The starting design was an 89-residue minibinder that laid its fourth and fifth helices across a patch of strands and loops on ferrous iron transport protein A from Gordonia. All structures and binding effects described here came from computation, and none was measured in an experiment.

Target sequence: MSESAQHTTTSADADGPARIRRSTLDRVHPGHTATVVGISGNAEPHVAHRLAVMGLVRGTEVTVLRAAPLRDPRQYRFRDTSICLRGAQTSLIEVDIDEPAGAAS

Starting binder: PSEEELAIEKAKKVFDGDPENIKKFVDLLKNLPGPKQAAKNFKKLADAIAKRPGMSKEQVDAHFAWLADLYKDDPKTGANALVLYILDQ

On helix 4, the binder's W66 lay against target A67, A68, P69 and P73, while its D69 and D73 formed salt bridges with target R66. Binder L70 rested on target Q75. On helix 5, binder T77 and N80 hydrogen-bonded to the backbone of target S82 and C84, respectively. Binder L84 nestled among target P73, C84, L85 and R86, and binder D88 paired with that same arginine. Each mutant was made from the current lead, the best design up to that point, and compared with it.

D88Q left predicted binding about unchanged. The neutral glutamine gave up the salt bridge with target R86 but still lay against the arginine, which suggested that a negative charge was dispensable here. The starting design remained the lead.

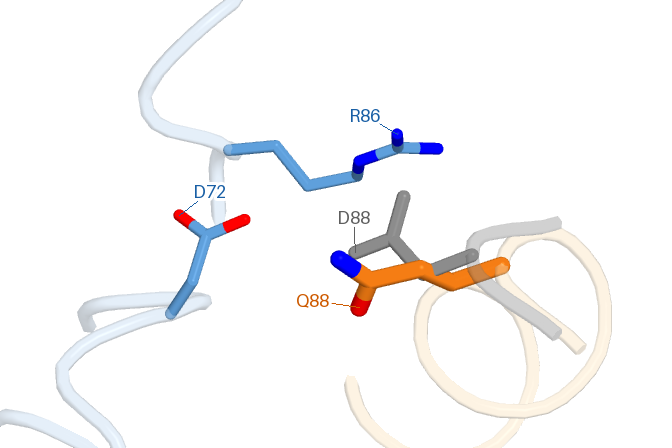
Binder D88Q near target D72 and R86, with the old side chain in gray, the new one in orange and target residues in blue. Throughout, dashed lines are the polar contacts of just the one model drawn; a bond that most other predictions lack is treated as absent in the text.

The binder with N80H was a comparable predicted hit to the current lead. The asparagine had touched target C84 and hydrogen-bonded to its backbone, whereas the histidine leaned on target I83. A new backbone hydrogen bond between binder D69 and target R66 may have helped offset the losses along helix 5. The replacement was not kept.

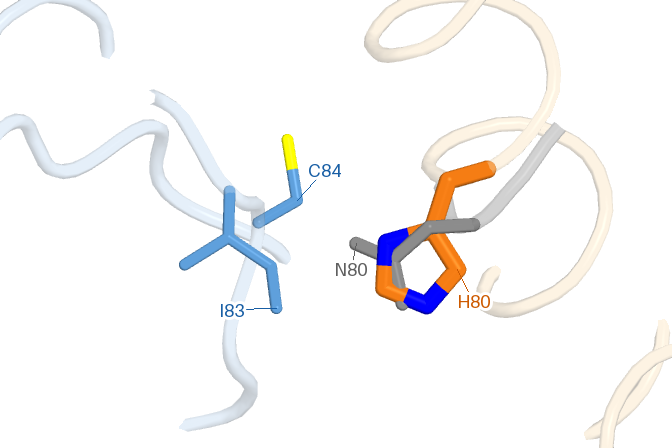
Binder N80H beside target I83 and C84.

Following L70M, L84P and D88N together, the binder was predicted to bind more weakly, and it could no longer be placed reliably on the target. Proline was a natural suspect, since it disrupts helices and here displaced a leucine nestled against target P73 and C84. The three replacements could not be separated, however, and all were dropped.

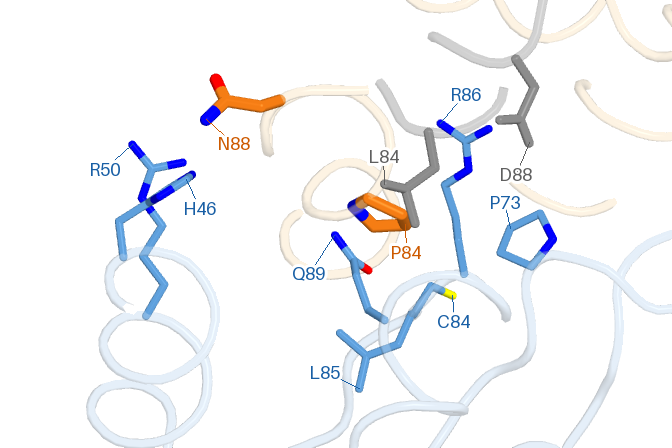
Binder L84P and D88N with target residues including P73, C84, L85 and R86.

M55L strengthened predicted binding and became the current lead. Neither methionine nor leucine at this binder loop position made steady contact with the target, and a hydrogen bond from binder E3 to target Q89 actually disappeared. The contacts did not explain the gain.

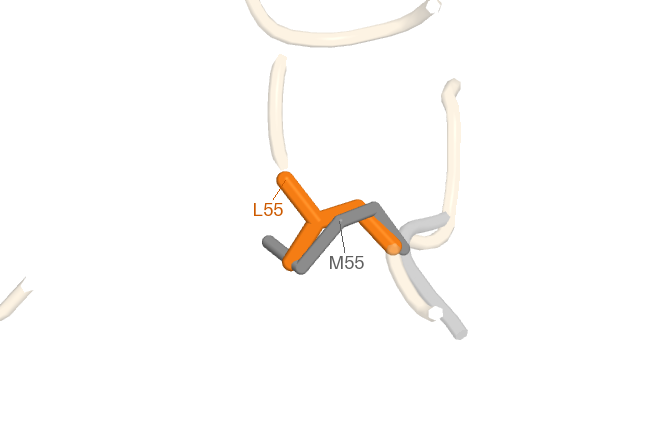
Binder M55L, with no target residue close enough to be drawn.

The mutant carrying E3S, Q59R and D74V was computed to be roughly as good a hit as the current lead, and was set aside. Binder R59 lay on target L70 as the glutamine had, plausibly because both have a hydrocarbon stretch to offer a leucine. Binder E3 had only grazed target R86 and the serine made no steady contact, while position 74 merely brushed the target before and after.

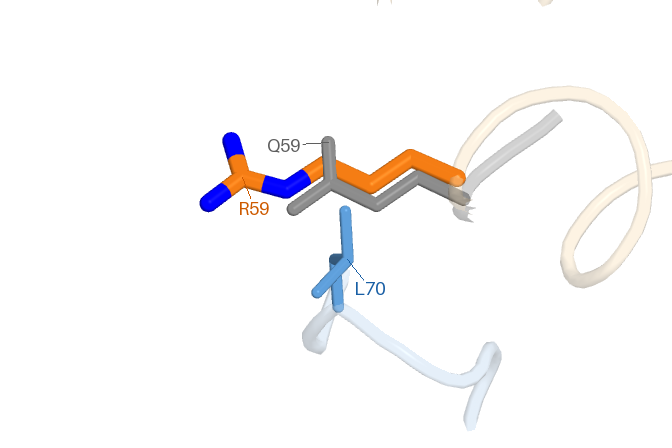
Binder Q59R next to target L70.

After L70Q and N80M, modelled binding was far weaker, with no dependable docking arrangement. The pair put a polar amide where leucine had rested on target Q75, and removed the side chain that hydrogen-bonded to the backbone of target C84. Histidine had already lost that bond at little cost, so its absence alone seemed an insufficient explanation. Neither replacement was kept.

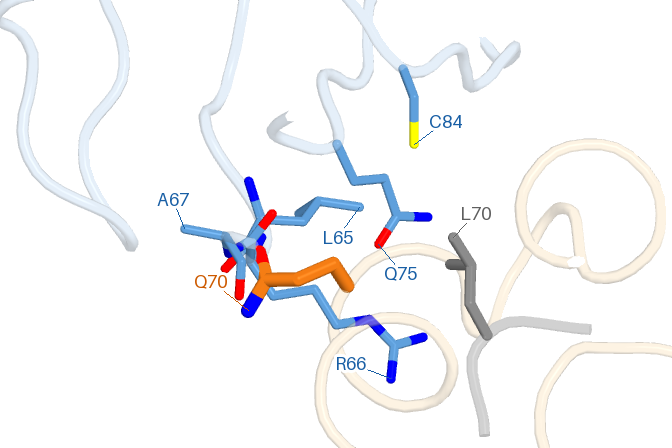
Binder L70Q, laid onto the earlier design's pose, near target R66, A67, Q75 and C84.

Q59D with N80R weakened predicted binding, and the pair was discarded. Binder D59 still touched target L70, and binder R80 kept the hydrogen bond to target C84 while shifting its packing to I83. A short, charged aspartate may have been a poor partner for leucine, but the contacts showed no clear cause.

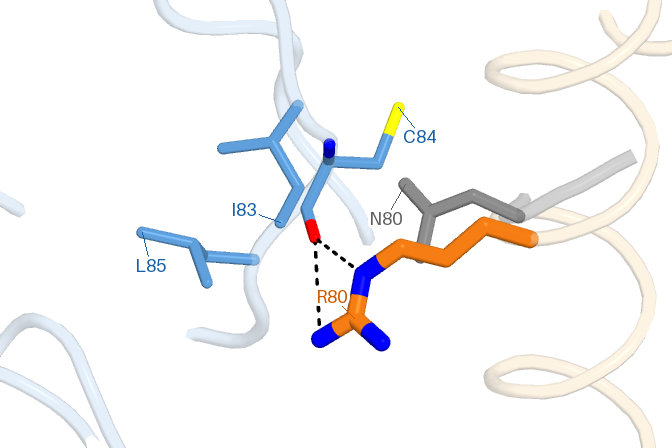
Binder N80R alongside target I83, C84 and L85.

The binder with L84E was a far weaker predicted hit than the current lead and had no trustworthy bound position. The leucine had sat against target P73, C84 and R86. Glutamate might seem a good match for that arginine, but pressing a charge against proline and cysteine probably cost more than any pairing could repay. The leucine stayed.

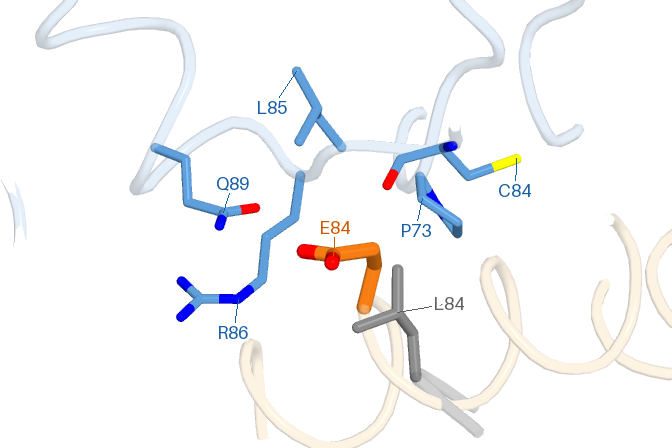
Binder L84E among target P73, C84, L85, R86 and Q89.

Following P19K, K24L and T77S, the binder was expected to bind more strongly, and all three were carried forward. Binder positions 19 and 24, on helix 2, had no steady target contact in either form. The threonine had hydrogen-bonded to target S82 and touched Q75 and I83, while the smaller serine settled on Q75 and hydrogen-bonded to it. Binder D69 and L70 also gained contacts with target R66. Only the serine was at the interface, but the helix 2 replacements could have contributed through the fold.

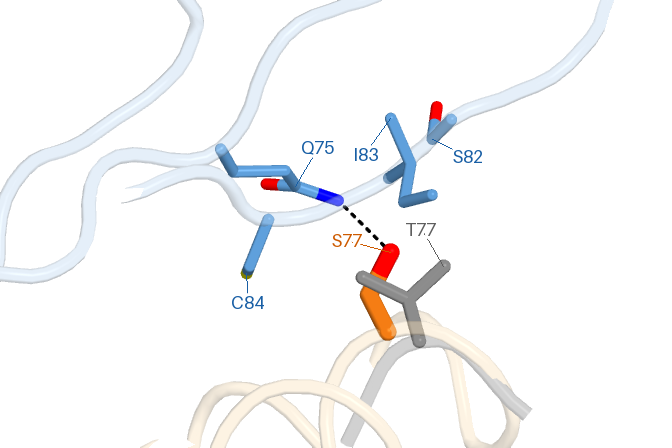
Binder T77S with target Q75, S82, I83 and C84.

W66Y with D74Y greatly weakened predicted binding and left the binder's placement uncertain. The tryptophan had spread over target R66 through P69 and P73, hydrogen-bonding to the backbone of A67, while binder D74 had hydrogen-bonded to target Q75. Tyrosine's smaller ring may have covered the first patch poorly, or its bulk may have crowded the second. Both replacements were dropped.

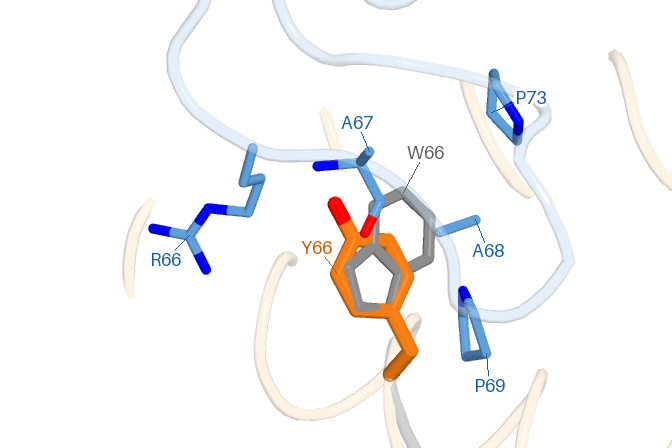
Binder W66Y, laid onto the earlier design's pose, against target R66, A67, A68, P69 and P73.

The D69M mutant was a much weaker hit than the current lead in the predictions, and was not kept. Methionine still touched target R66 but could not form the aspartate's salt bridge. As this was the only replacement, it suggested that this arginine needed a charged partner far more than target R86 did.

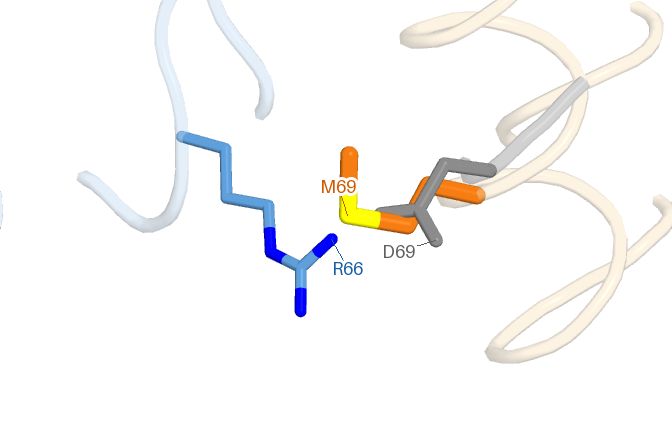
Binder D69M facing target R66.

With S77W in place, the binder was predicted to bind far more weakly, and no convincing complex emerged. The serine had fitted against target Q75 and hydrogen-bonded to it. Both serine and threonine had been accommodated here, so tryptophan was probably too large for the space between helix and strands. The serine was retained.

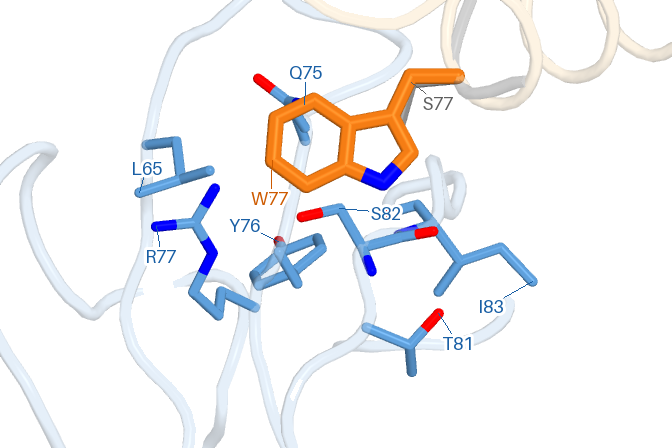
Binder S77W, laid onto the earlier design's pose, near target residues including Q75, R77, S82 and I83.

Q59W, H63M and L84A together sharply weakened modelled binding and went no further. Binder W59 reached target P69 as well as L70, and binder M63 packed against target A68 and P69, which the histidine had only skimmed. Binder A84 still touched target P73 and R86 but lost C84 and L85. A gap left by the missing leucine may have outweighed the extra packing, although the new bulk could also have been at fault.

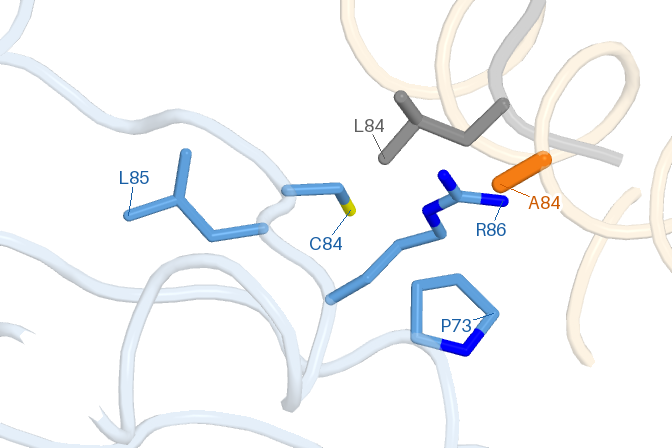
Binder L84A with target P73, C84, L85 and R86.

The binder with L70I was a weaker predicted hit, so the current lead stood. Isoleucine touched target R66 and Q75 just as leucine had, but the neighboring salt bridge from binder D69 to target R66 was lost, and small gains elsewhere did not make up the difference. Branching close to the backbone may have altered how the helix sat against the arginine.

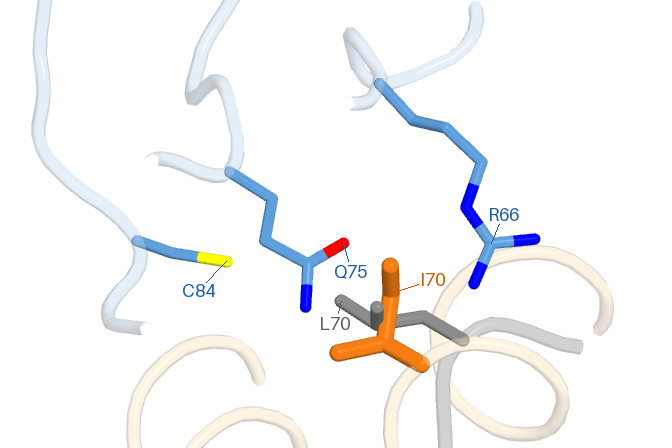
Binder L70I near target R66, Q75 and C84.

Following N21L and D88Y, the binder was computed to bind more strongly, and this mutant became the current lead. Binder position 21 made no steady target contact before or after. The tyrosine gave up the salt bridge with target R86 but kept packing against it, and aromatic rings are often good partners for arginine. That fitted the earlier tolerance of glutamine here, though the gain belonged to the two replacements jointly.

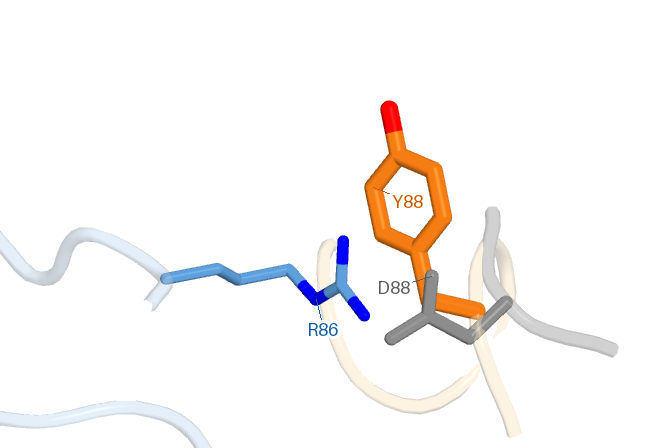
Binder D88Y beside target R86.

D73E weakened predicted binding and was left behind. The glutamate preserved the salt bridge with target R66, but binder L70 lost touch with target Q75. The extra methylene may have nudged the helix out of its best fit, implying that length mattered along with charge.

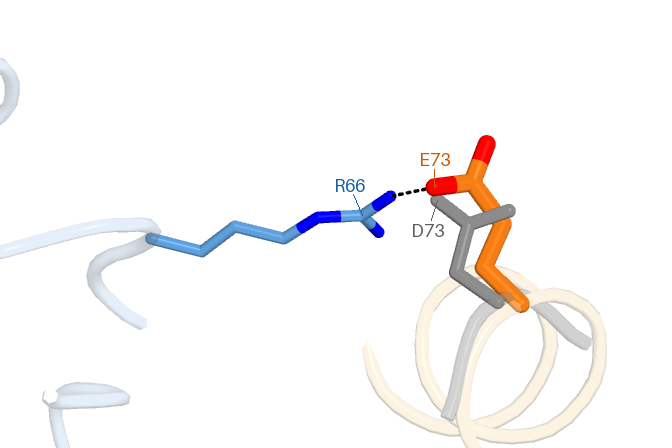
Binder D73E facing target R66.

The mutant with H63L and N80F was predicted to be a far weaker hit than the current lead, with no reliable position on the target. Binder H63 had rested on target L70, and binder N80 had hydrogen-bonded to the backbone of target C84. A nonpolar ring may have suited that backbone poorly, but the loss of the histidine could also have mattered. Neither replacement was kept.

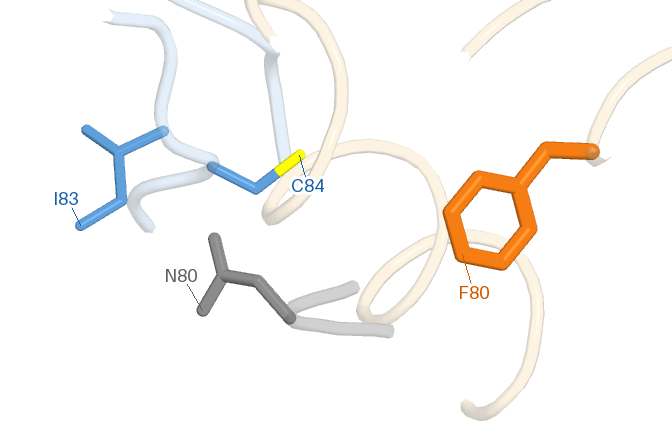
Binder N80F, laid onto the earlier design's pose, by target I83 and C84.

After L70I and L84Y, expected binding was far weaker and the binder's docking became uncertain, so both were dropped. The leucines had packed against target R66 and Q75, and against target P73, C84 and R86, respectively. L70I alone had done less harm to an earlier lead, suggesting that tyrosine added to the damage, perhaps by overfilling the leucine's site.

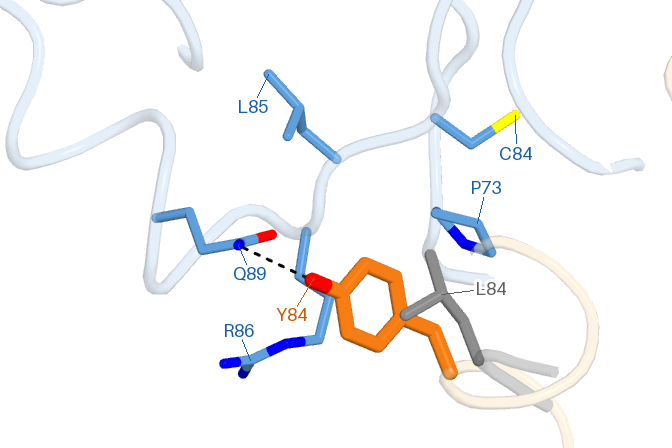
Binder L84Y among target P73, C84, L85, R86 and Q89.

The best design overall carried P19K, N21L, K24L, M55L, T77S and D88Y. It was predicted to bind far better than the start, with a confidently modelled interface.

Final binder: PSEEELAIEKAKKVFDGDKELIKLFVDLLKNLPGPKQAAKNFKKLADAIAKRPGLSKEQVDAHFAWLADLYKDDPKSGANALVLYILYQ

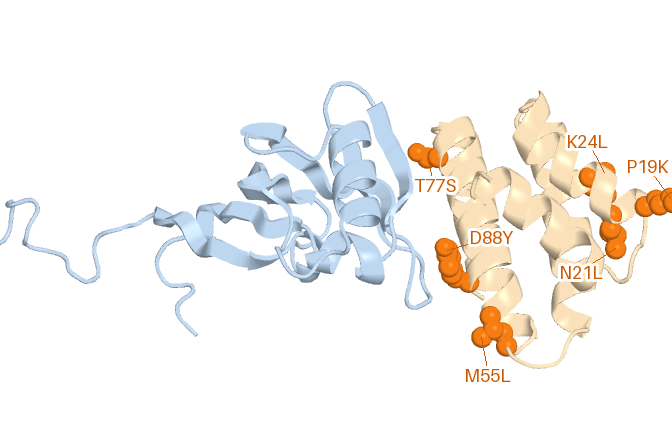
The final complex, with the target in pale blue, the binder in pale orange and side chains that differ from the start as orange spheres.

On helix 4, the predictions favored aspartates at binder positions 69 and 73 to hold target R66, with leucine at 70 packing against R66 and Q75. Tryptophan at binder 66 covered the target's alanine and proline patch, though it was never replaced alone. On helix 5, they favored a small hydroxyl side chain at binder 77 beside target Q75, and leucine at binder 84 against target P73, C84 and R86. Asparagine at binder 80 matched the backbone of target C84, with histidine about as good. Binder 88 needed no charge to sit against target R86, and tyrosine there was part of the best design.

The predictions argued against removing the charge at binder 69, lengthening the acid at 73, putting isoleucine at 70, adding a bulky ring at 77 or placing an acid at 84. Every mutant that gave up the binder's L84 fared worse. Replacements away from the interface featured in every predicted gain, so the rest of the binder appeared to matter too, for reasons the contacts did not reveal.